# Interface edits to a minibinder against a DUF192 protein

The target is a DUF192 domain-containing protein from Luteibacter sp. 329MFSha.

Target sequence: MLTRVLSVAFFLAPLAATAATPPSVTLHGARFSTEFAVSDAQRERGLMFRTELKPDQSMLFIFPDSQPRAFWMKNTLIPLDILYFDGARKLVAMQLNAQPCKADPCAIYPSDGRDAAYVLEVAAGAAGRLGLKLGETLAIEGAAPSAR

Starting binder sequence: MKEREMLEFDTFEEVEEYLKKLKKEALAAGDLDLAEAISKALKQFISSPPNANKPYYMFYYEKDGKIILVKGKRKR

The two are predicted to dock like this:
């Protein structure tokens, strides 16, 4: 009496993942892919040690509050434009062509006394290429993650 | 210390003397968080990148021939 054990392979069919919208921002009609910095650790690291940021790439720093801010270029290897946005996502200050800094003390790049809740870092020259002016709106594709 | 302030000085040395005095007052009052923020600002112009978990923020920079000190504390 030959007992055949049928091994039923339980195939978990891969659920077709709905394609998530890649993180991006739009500013003055230009789209930038973005990385979010939403925790203290992510914001402190920022773009440190990156050797490249393409003209259509960015990092968006999201803060839990709106206050005057300053950024540094500590351990940042590429020049950046630093763009400050208030809680309504309006451009309130720009620091253009911020330079790499490898050794303390590093220069401070302030929001010029304006309250900011979002900061966008892009490759240096992007603000000039777009002709950015204060008051322009940052659009975030999809739901922005909460700052932590 | 006030919830937020923006002060102007003519030189970095003046800001540094102001901050040294403020640190002495903070230590005498037992406010170790403020004293730490001041110490970091004196070393590196900023107490830390502003973040949600620190009770104090502080930084100073040159603008238009003046030195601007921005400082404050998180609202609780």
């Amino acid at each position: 009496m030959l007992t055949r054990v049928l091994s039923v392979a339980f195939f978990l069919a891969p659920l077709a993942a709905t394609a998530a919208t890649p993180p991006s921002v739009t500013l003055h009609g230009a789209r930038f892919s973005t990385e979010f910095a939403v925790s203290d650790a992510q914001r402190e690291r920022g773009l440190m040690f990156r050797t490249e940021l393409k003209p259509d790439q960015s990092m968006l720093f999201i803060f839990p509050d709106s206050q005057p801010r300053a950024f540094w270029m500590k351990n940042t290897l590429i020049p950046l434009d630093i763009l400050y946005f208030d809680g309504a996502r309006k451009l309130v200050a720009m620091q253009l062509n911020a330079q790499p800094c490898k050794a303390d003390p590093c220069a401070i790049y302030p929001s010029d006394g304006r309250d900011a809740a979002y900061v966008l870092e892009v490759a240096a020259g992007a603000a000039g290429r777009l002709g950015l002016k204060l008051g322009e709106t940052l659009a975030i594709e999809g739901a922005a993650p909460s700052a932590r | 210390m006030k919830e937020r302030e923006m002060l102007e000085f003519d030189t970095f040395e003046e800001v540094e003397e102001y901050l040294k005095k403020l640190k002495k007052e903070a230590l005498a009052a037992g406010d170790l968080d403020l004293a730490e923020a001041i110490s970091k600002a004196l070393k590196q112009f900023i107490s830390s990148p502003p973040n949600a978990n620190k009770p104090y923020y502080m930084f100073y920079y040159e603008k238009d021939g003046k030195i601007i000190l921005v400082k404050g504390k998180r609202k609780r």

All structures and effects described here come from computation rather than experiment.

## M6Y/P50A

The first candidate, M6Y/P50A, is expected to hurt greatly, and the starting design stays. In that design, binder strand residue M6 lies against target G113 and loop residue P50 against target R69. The candidate has no reliable docked arrangement, so the cost cannot be divided between the bulkier tyrosine and the more flexible alanine.

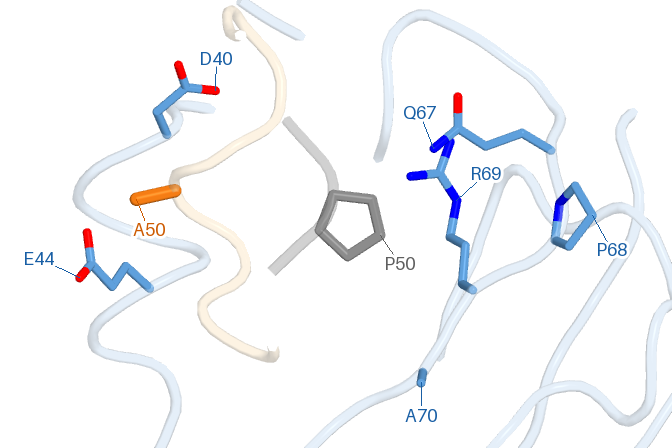
P50A overlaid on the earlier pose near target D40, E44 and R69, with the old side chain gray, the new one orange and target residues blue. The close-ups each come from a single predicted structure, whose polar contacts are dashed; only those that persist from model to model count as bonds in the text.

## F45R/I67W

Together, F45R/I67W are expected to help, giving a new best design so far. In the binder loop, R45 rests on target P105 and I108 as phenylalanine did, plausibly through its aliphatic stem. Position 67, on the third strand, makes no consistent target contact as either residue. Binder P50 gains packing against target F71, but neither edit can be credited separately.

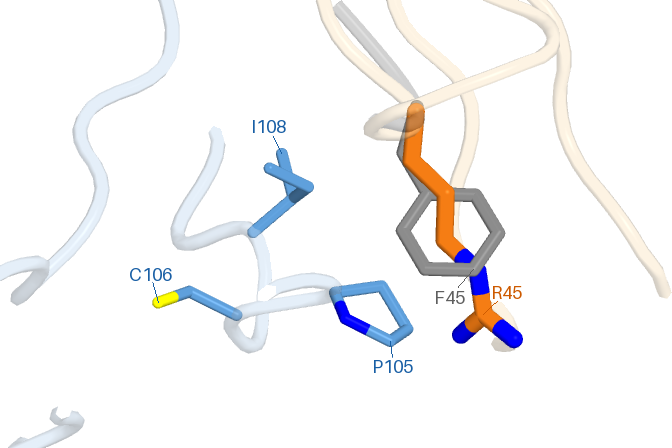
F45R beside target P105, C106 and I108.

## P50R/A52E/Y61P

P50R/A52E/Y61P is expected to hurt severely and is dropped. In the best design so far, binder P50 touches target R43, F63 and F71, A52 meets target P64 and makes a backbone hydrogen bond to target D40, and Y61 covers target P110. The complex is no longer modelled with confidence. Proline could disrupt the second strand, and glutamate could repel target D40.

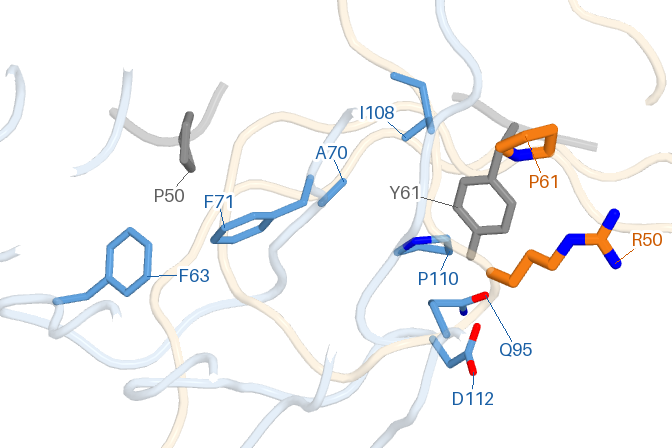
P50R and Y61P overlaid on the earlier pose near target F63, F71, I108 and P110.

## R4Q/P50A/F59Q

The candidate R4Q/P50A/F59Q is also expected to hurt greatly, with no dependable pose. It removes the charge that pairs binder R4 with target D115, the P50 ring, and the second-strand F59 ring that spans target P68, R69, A70 and I108. Any of these losses could be responsible, and none of the edits is kept.

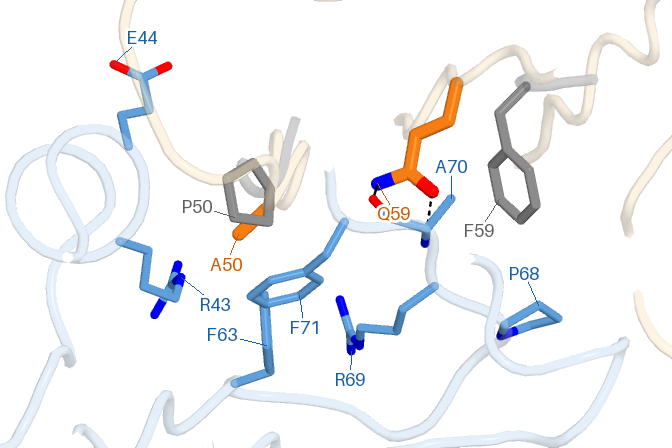
P50A and F59Q with target R43, F63, P68, A70 and F71.

## Y61S

On its own, Y61S is expected to hurt badly and is discarded. Binder Y61 lies against target P110, whereas the serine candidate finds no settled position on the target. Aromatic rings pack well against proline, and a small polar side chain probably cannot replace that surface.

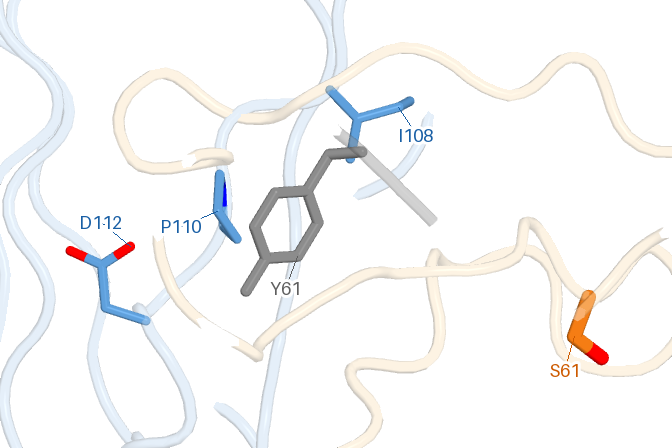
Y61S overlaid on the earlier pose beside target I108, P110 and D112.

## Q44A/Y61R

With Q44A/Y61R, the change is expected to hurt substantially, so neither edit is retained. Alanine shortens the side chain in the binder's second helix that touches target W72, while arginine replaces the ring over target P110. Docking becomes uncertain. Given the serine result, losing Y61 may be explanation enough.

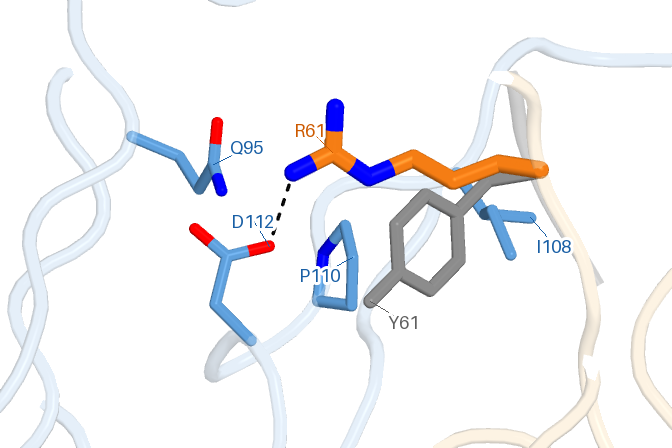
Y61R near target Q95, I108, P110 and D112.

## R4I

R4I is expected to hurt considerably and is set aside. On the binder's first strand, isoleucine still touches target P68 but cannot form the arginine's salt bridge to target D115. Binder K2 gains a salt bridge to target D65, and R45 loses target P105. The particular pairing with D115 appears to be worth more than the new one.

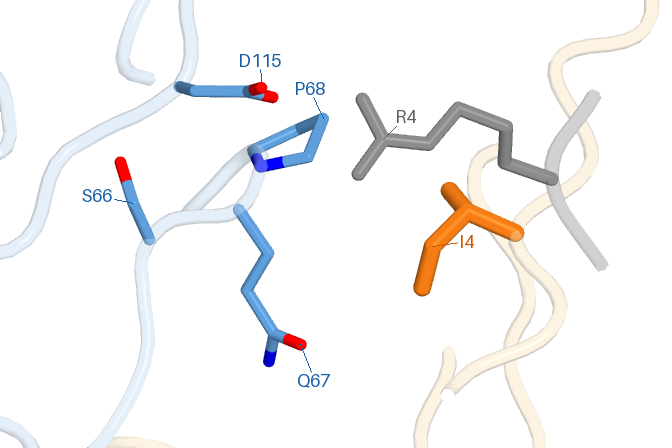
R4I beside target Q67, P68 and D115.

## P50F

The single edit P50F is expected to help and joins the best design so far. Where the binder's proline touched target R43, F63 and F71, phenylalanine packs against R43, E44, F71 and W72 and adds a backbone hydrogen bond to R43. Either the broad ring or a backbone freed from proline's constraint could account for the gain.

Elsewhere, binder R74 gains packing on target Q67. The benefit comes even though R45 loses its packing on target P105 and I108, and N53 loses a backbone hydrogen bond to target D40.

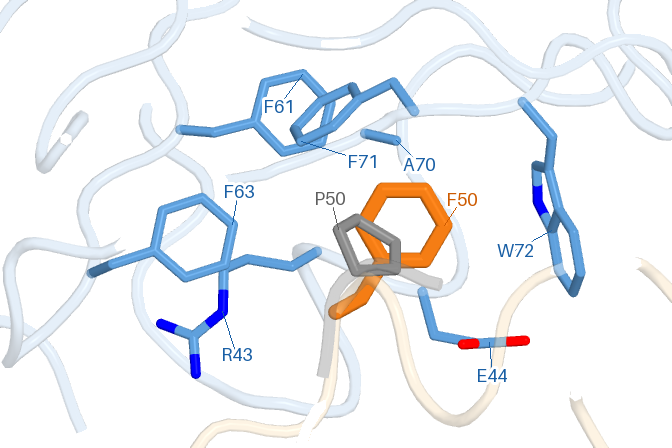
P50F among target R43, E44, F63, F71 and W72.

## Y61L

For Y61L, the edit is expected to hurt greatly, and tyrosine stays. Binder Y61 now covers both target I108 and P110, but leucine yields no credible complex. Hydrophobicity alone seems insufficient here, which suggests a need for the shape or reach of tyrosine.

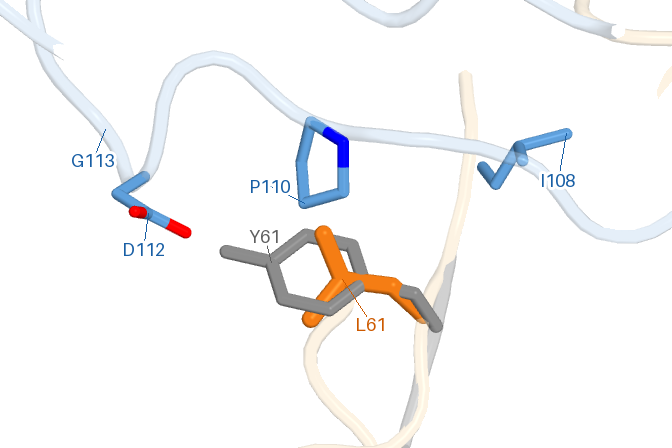
Y61L overlaid on the earlier pose near target I108, P110 and D112.

## F50M/F59K

The pair F50M/F59K is expected to hurt severely and is not adopted. Methionine replaces the binder ring beside target F71 and W72, and lysine brings a charge to the largely nonpolar contact with target P68, A70 and I108, close to positive R69. The lysine is a plausible culprit, but the pose is unreliable and the edits are not separated.

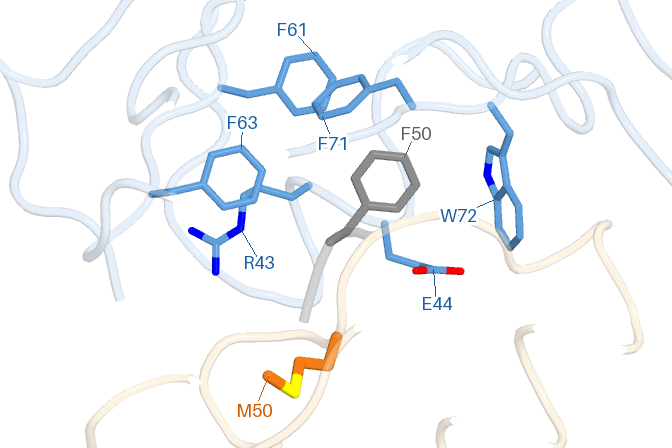
F50M overlaid on the earlier pose among target R43, E44, F71 and W72.

## Y60W/Y61H

Y60W/Y61H is expected to hurt by a wide margin and is dropped. Binder Y60 only grazes target I108, whereas Y61 packs against it and target P110. No confident arrangement remains after the edits. Histidine may be too small or polar to replace Y61, although the neighboring tryptophan could also interfere.

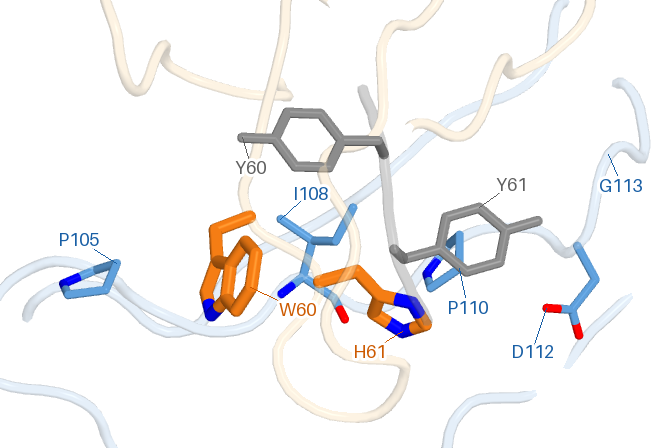
Y61H and Y60W near target P105, I108 and P110.

## R4N/I46F/F59Y

In combination, R4N/I46F/F59Y are expected to hurt greatly, leaving the best design so far unchanged. Asparagine removes the binder charge facing target D115. The other edits enlarge loop residue I46, which sits against target A70, W72 and I108, and add a hydroxyl to F59. The complex cannot be placed reliably. Crowding is possible, but the lost salt bridge could suffice.

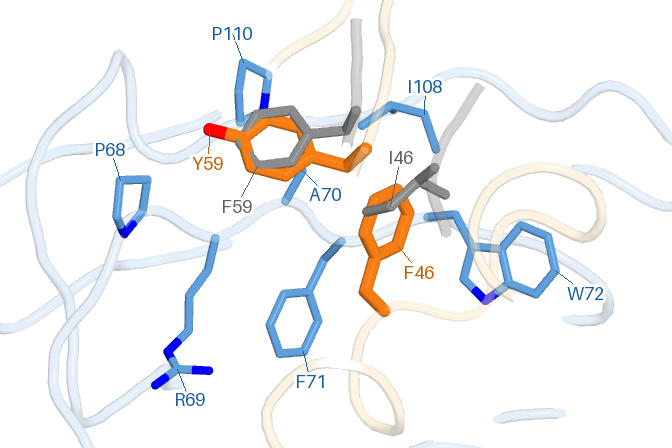
F59Y and I46F with target P68, A70, W72 and I108.

## R45W/Y57K/R74K

The next candidate, R45W/Y57K/R74K, is expected to hurt heavily and is discarded. Before the edits, binder R45 only brushes target I108, second-strand Y57 lies on target Q67 and P68, and R74, in the terminal loop, hydrogen-bonds to Q67. With no trustworthy pose afterward, the contacts do not reveal which edit matters.

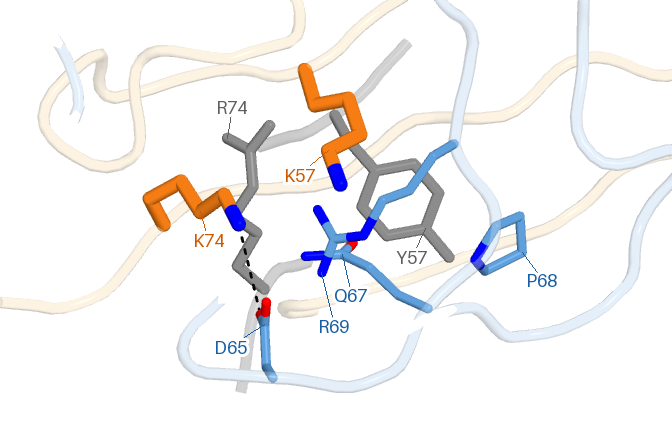
Y57K and R74K near target D65, Q67, P68 and R69.

## Q44Y/F50G/K71L

Q44Y/F50G/K71L is expected to help, and all three edits enter the best design so far. Binder Y44 keeps the glutamine's contact with target W72 and also reaches target D104. G50 gives up the ring's packing but preserves the backbone hydrogen bond to target R43. Position 71, on the third strand, has no persistent target contact before or after.

Binder R45 regains target P105 and I108, and N51 gains a hydrogen bond to target D40, while Y57 loses packing on target P68 and R74 on target Q67. No edit is isolated, but a ring at position 50 is evidently dispensable in this combination. The backbone bond shared by F50 and G50 may matter more.

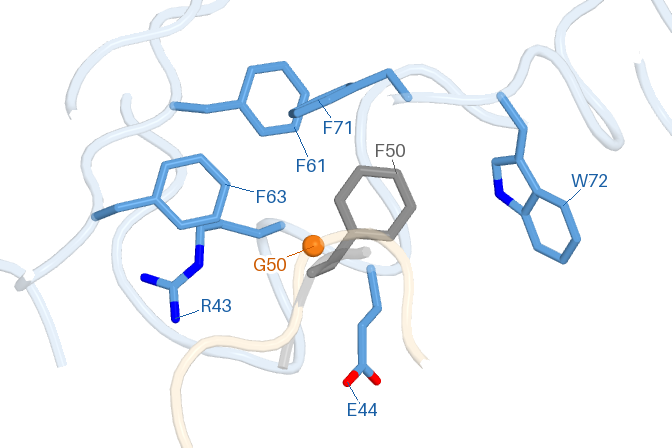
F50G beside target R43, E44, F71 and W72.

## G50Y/N53E/R74K

Taken together, G50Y/N53E/R74K are expected to hurt, and they are not carried forward. Binder Y50 keeps the bond to target R43, restores ring packing on R43, E44, F71 and W72, and hydrogen-bonds to the W72 backbone. However, binder E53 lacks the asparagine's hydrogen bond to target D40, and K74 touches target Q67 without the arginine's hydrogen bond.

Binder Y57 regains target P68, but P49 loses target W72, and N51 loses its hydrogen bonds to target D40 and E44. Weaker polar pairing, perhaps with repulsion between binder E53 and target D40, may outweigh the added packing.

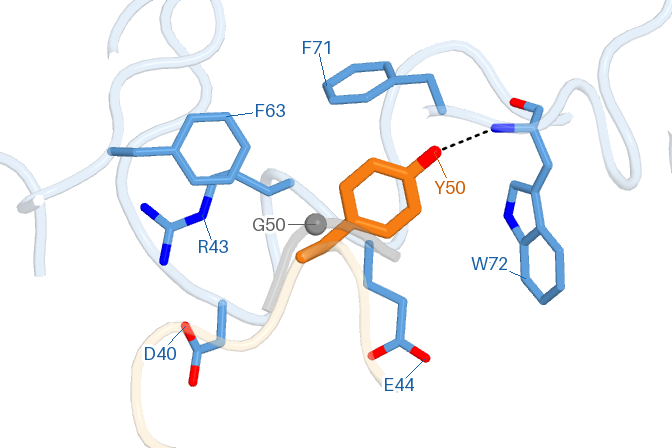
G50Y among target D40, R43, E44, F71 and W72.

## R4N/Y57L

R4N/Y57L is expected to hurt strongly and is left behind. Binder N4 merely grazes target Q67, giving up both target P68 and the salt bridge to target D115. L57 still packs on Q67 as tyrosine did. Binder R74 loses its hydrogen bond to Q67, while N51 gains packing on target E44. The earlier R4I result points to position 4 as the likelier cause.

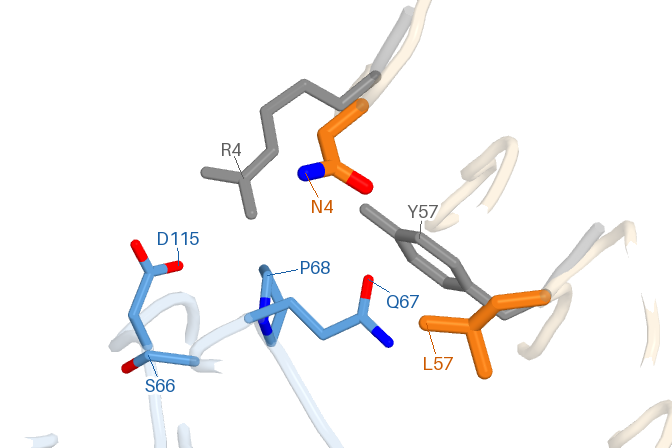
R4N and Y57L near target Q67, P68 and D115.

## F59L

By itself, F59L is expected to hurt greatly, so phenylalanine stays. Binder L59 retains target R69, A70 and I108 but no longer reaches target P68, and R45 loses target P105. The full ring seems necessary to span this patch, consistent with the poor results of candidates carrying glutamine or lysine here. The tyrosine candidate suggests that a ring is no guarantee.

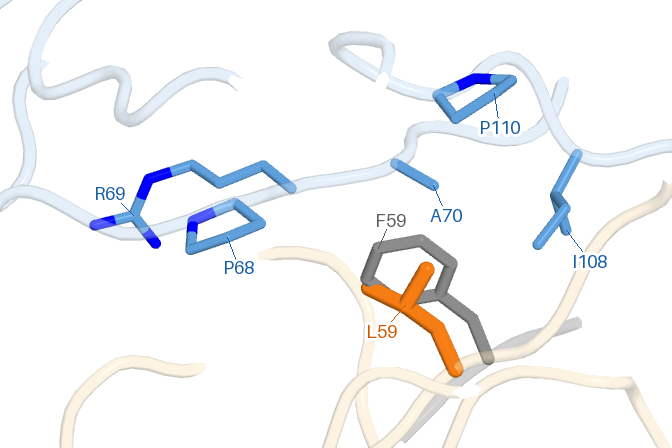
F59L against target P68, R69, A70 and I108.

## N53P

N53P is expected to hurt markedly and is not kept. In the binder loop, proline still touches target D40 but cannot donate a hydrogen bond. Binder G50 also loses its bond to target R43, and N51 loses its hold on D40. New packing of N51 on target F63 and of Y57 on target P68 does not compensate. Proline probably reshapes the loop, disturbing its neighbors' bonds too.

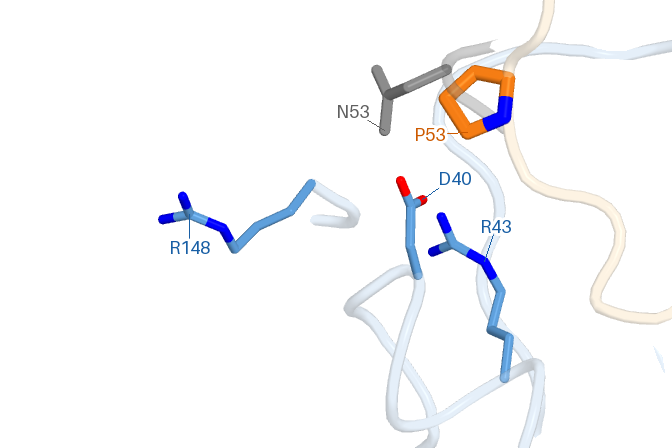
N53P near target D40, R43 and R148.

## The final design and what the target favors

The best design overall carries Q44Y/F45R/P50G/I67W/K71L. It is predicted to be far better than the start, with a confidently modelled interface.

Final binder sequence: MKEREMLEFDTFEEVEEYLKKLKKEALAAGDLDLAEAISKALKYRISSPGNANKPYYMFYYEKDGKWILVLGKRKR

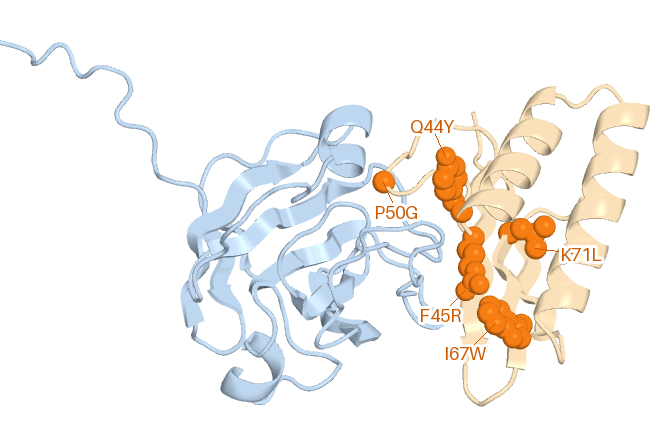
The final complex, with the target pale blue, the binder pale orange and side chains that differ from the start as orange spheres.

The predictions favor aromatic side chains on the binder's second strand: F59 across target P68, R69, A70 and I108, and Y61 over target I108 and P110. They also favor a long, positive side chain at binder position 4, where arginine rests on target P68 and pairs with target D115. Single edits support all three preferences.

In the binder loop, the predictions favor hydrogen bonding, from the G50 backbone to target R43 and from N51, A52 and N53 to target D40. Position 50 accepts phenylalanine or glycine, depending on context. Binder Y44, I46 and P49 cover target W72, R45 rests on target P105 and I108, and K63 pairs with target D112, though these roles are not tested individually.

The changes to avoid, according to the predictions, are removing the charge at binder position 4, replacing the rings at 59 or 61 even with leucine, and placing proline, or possibly an acidic residue, at 53.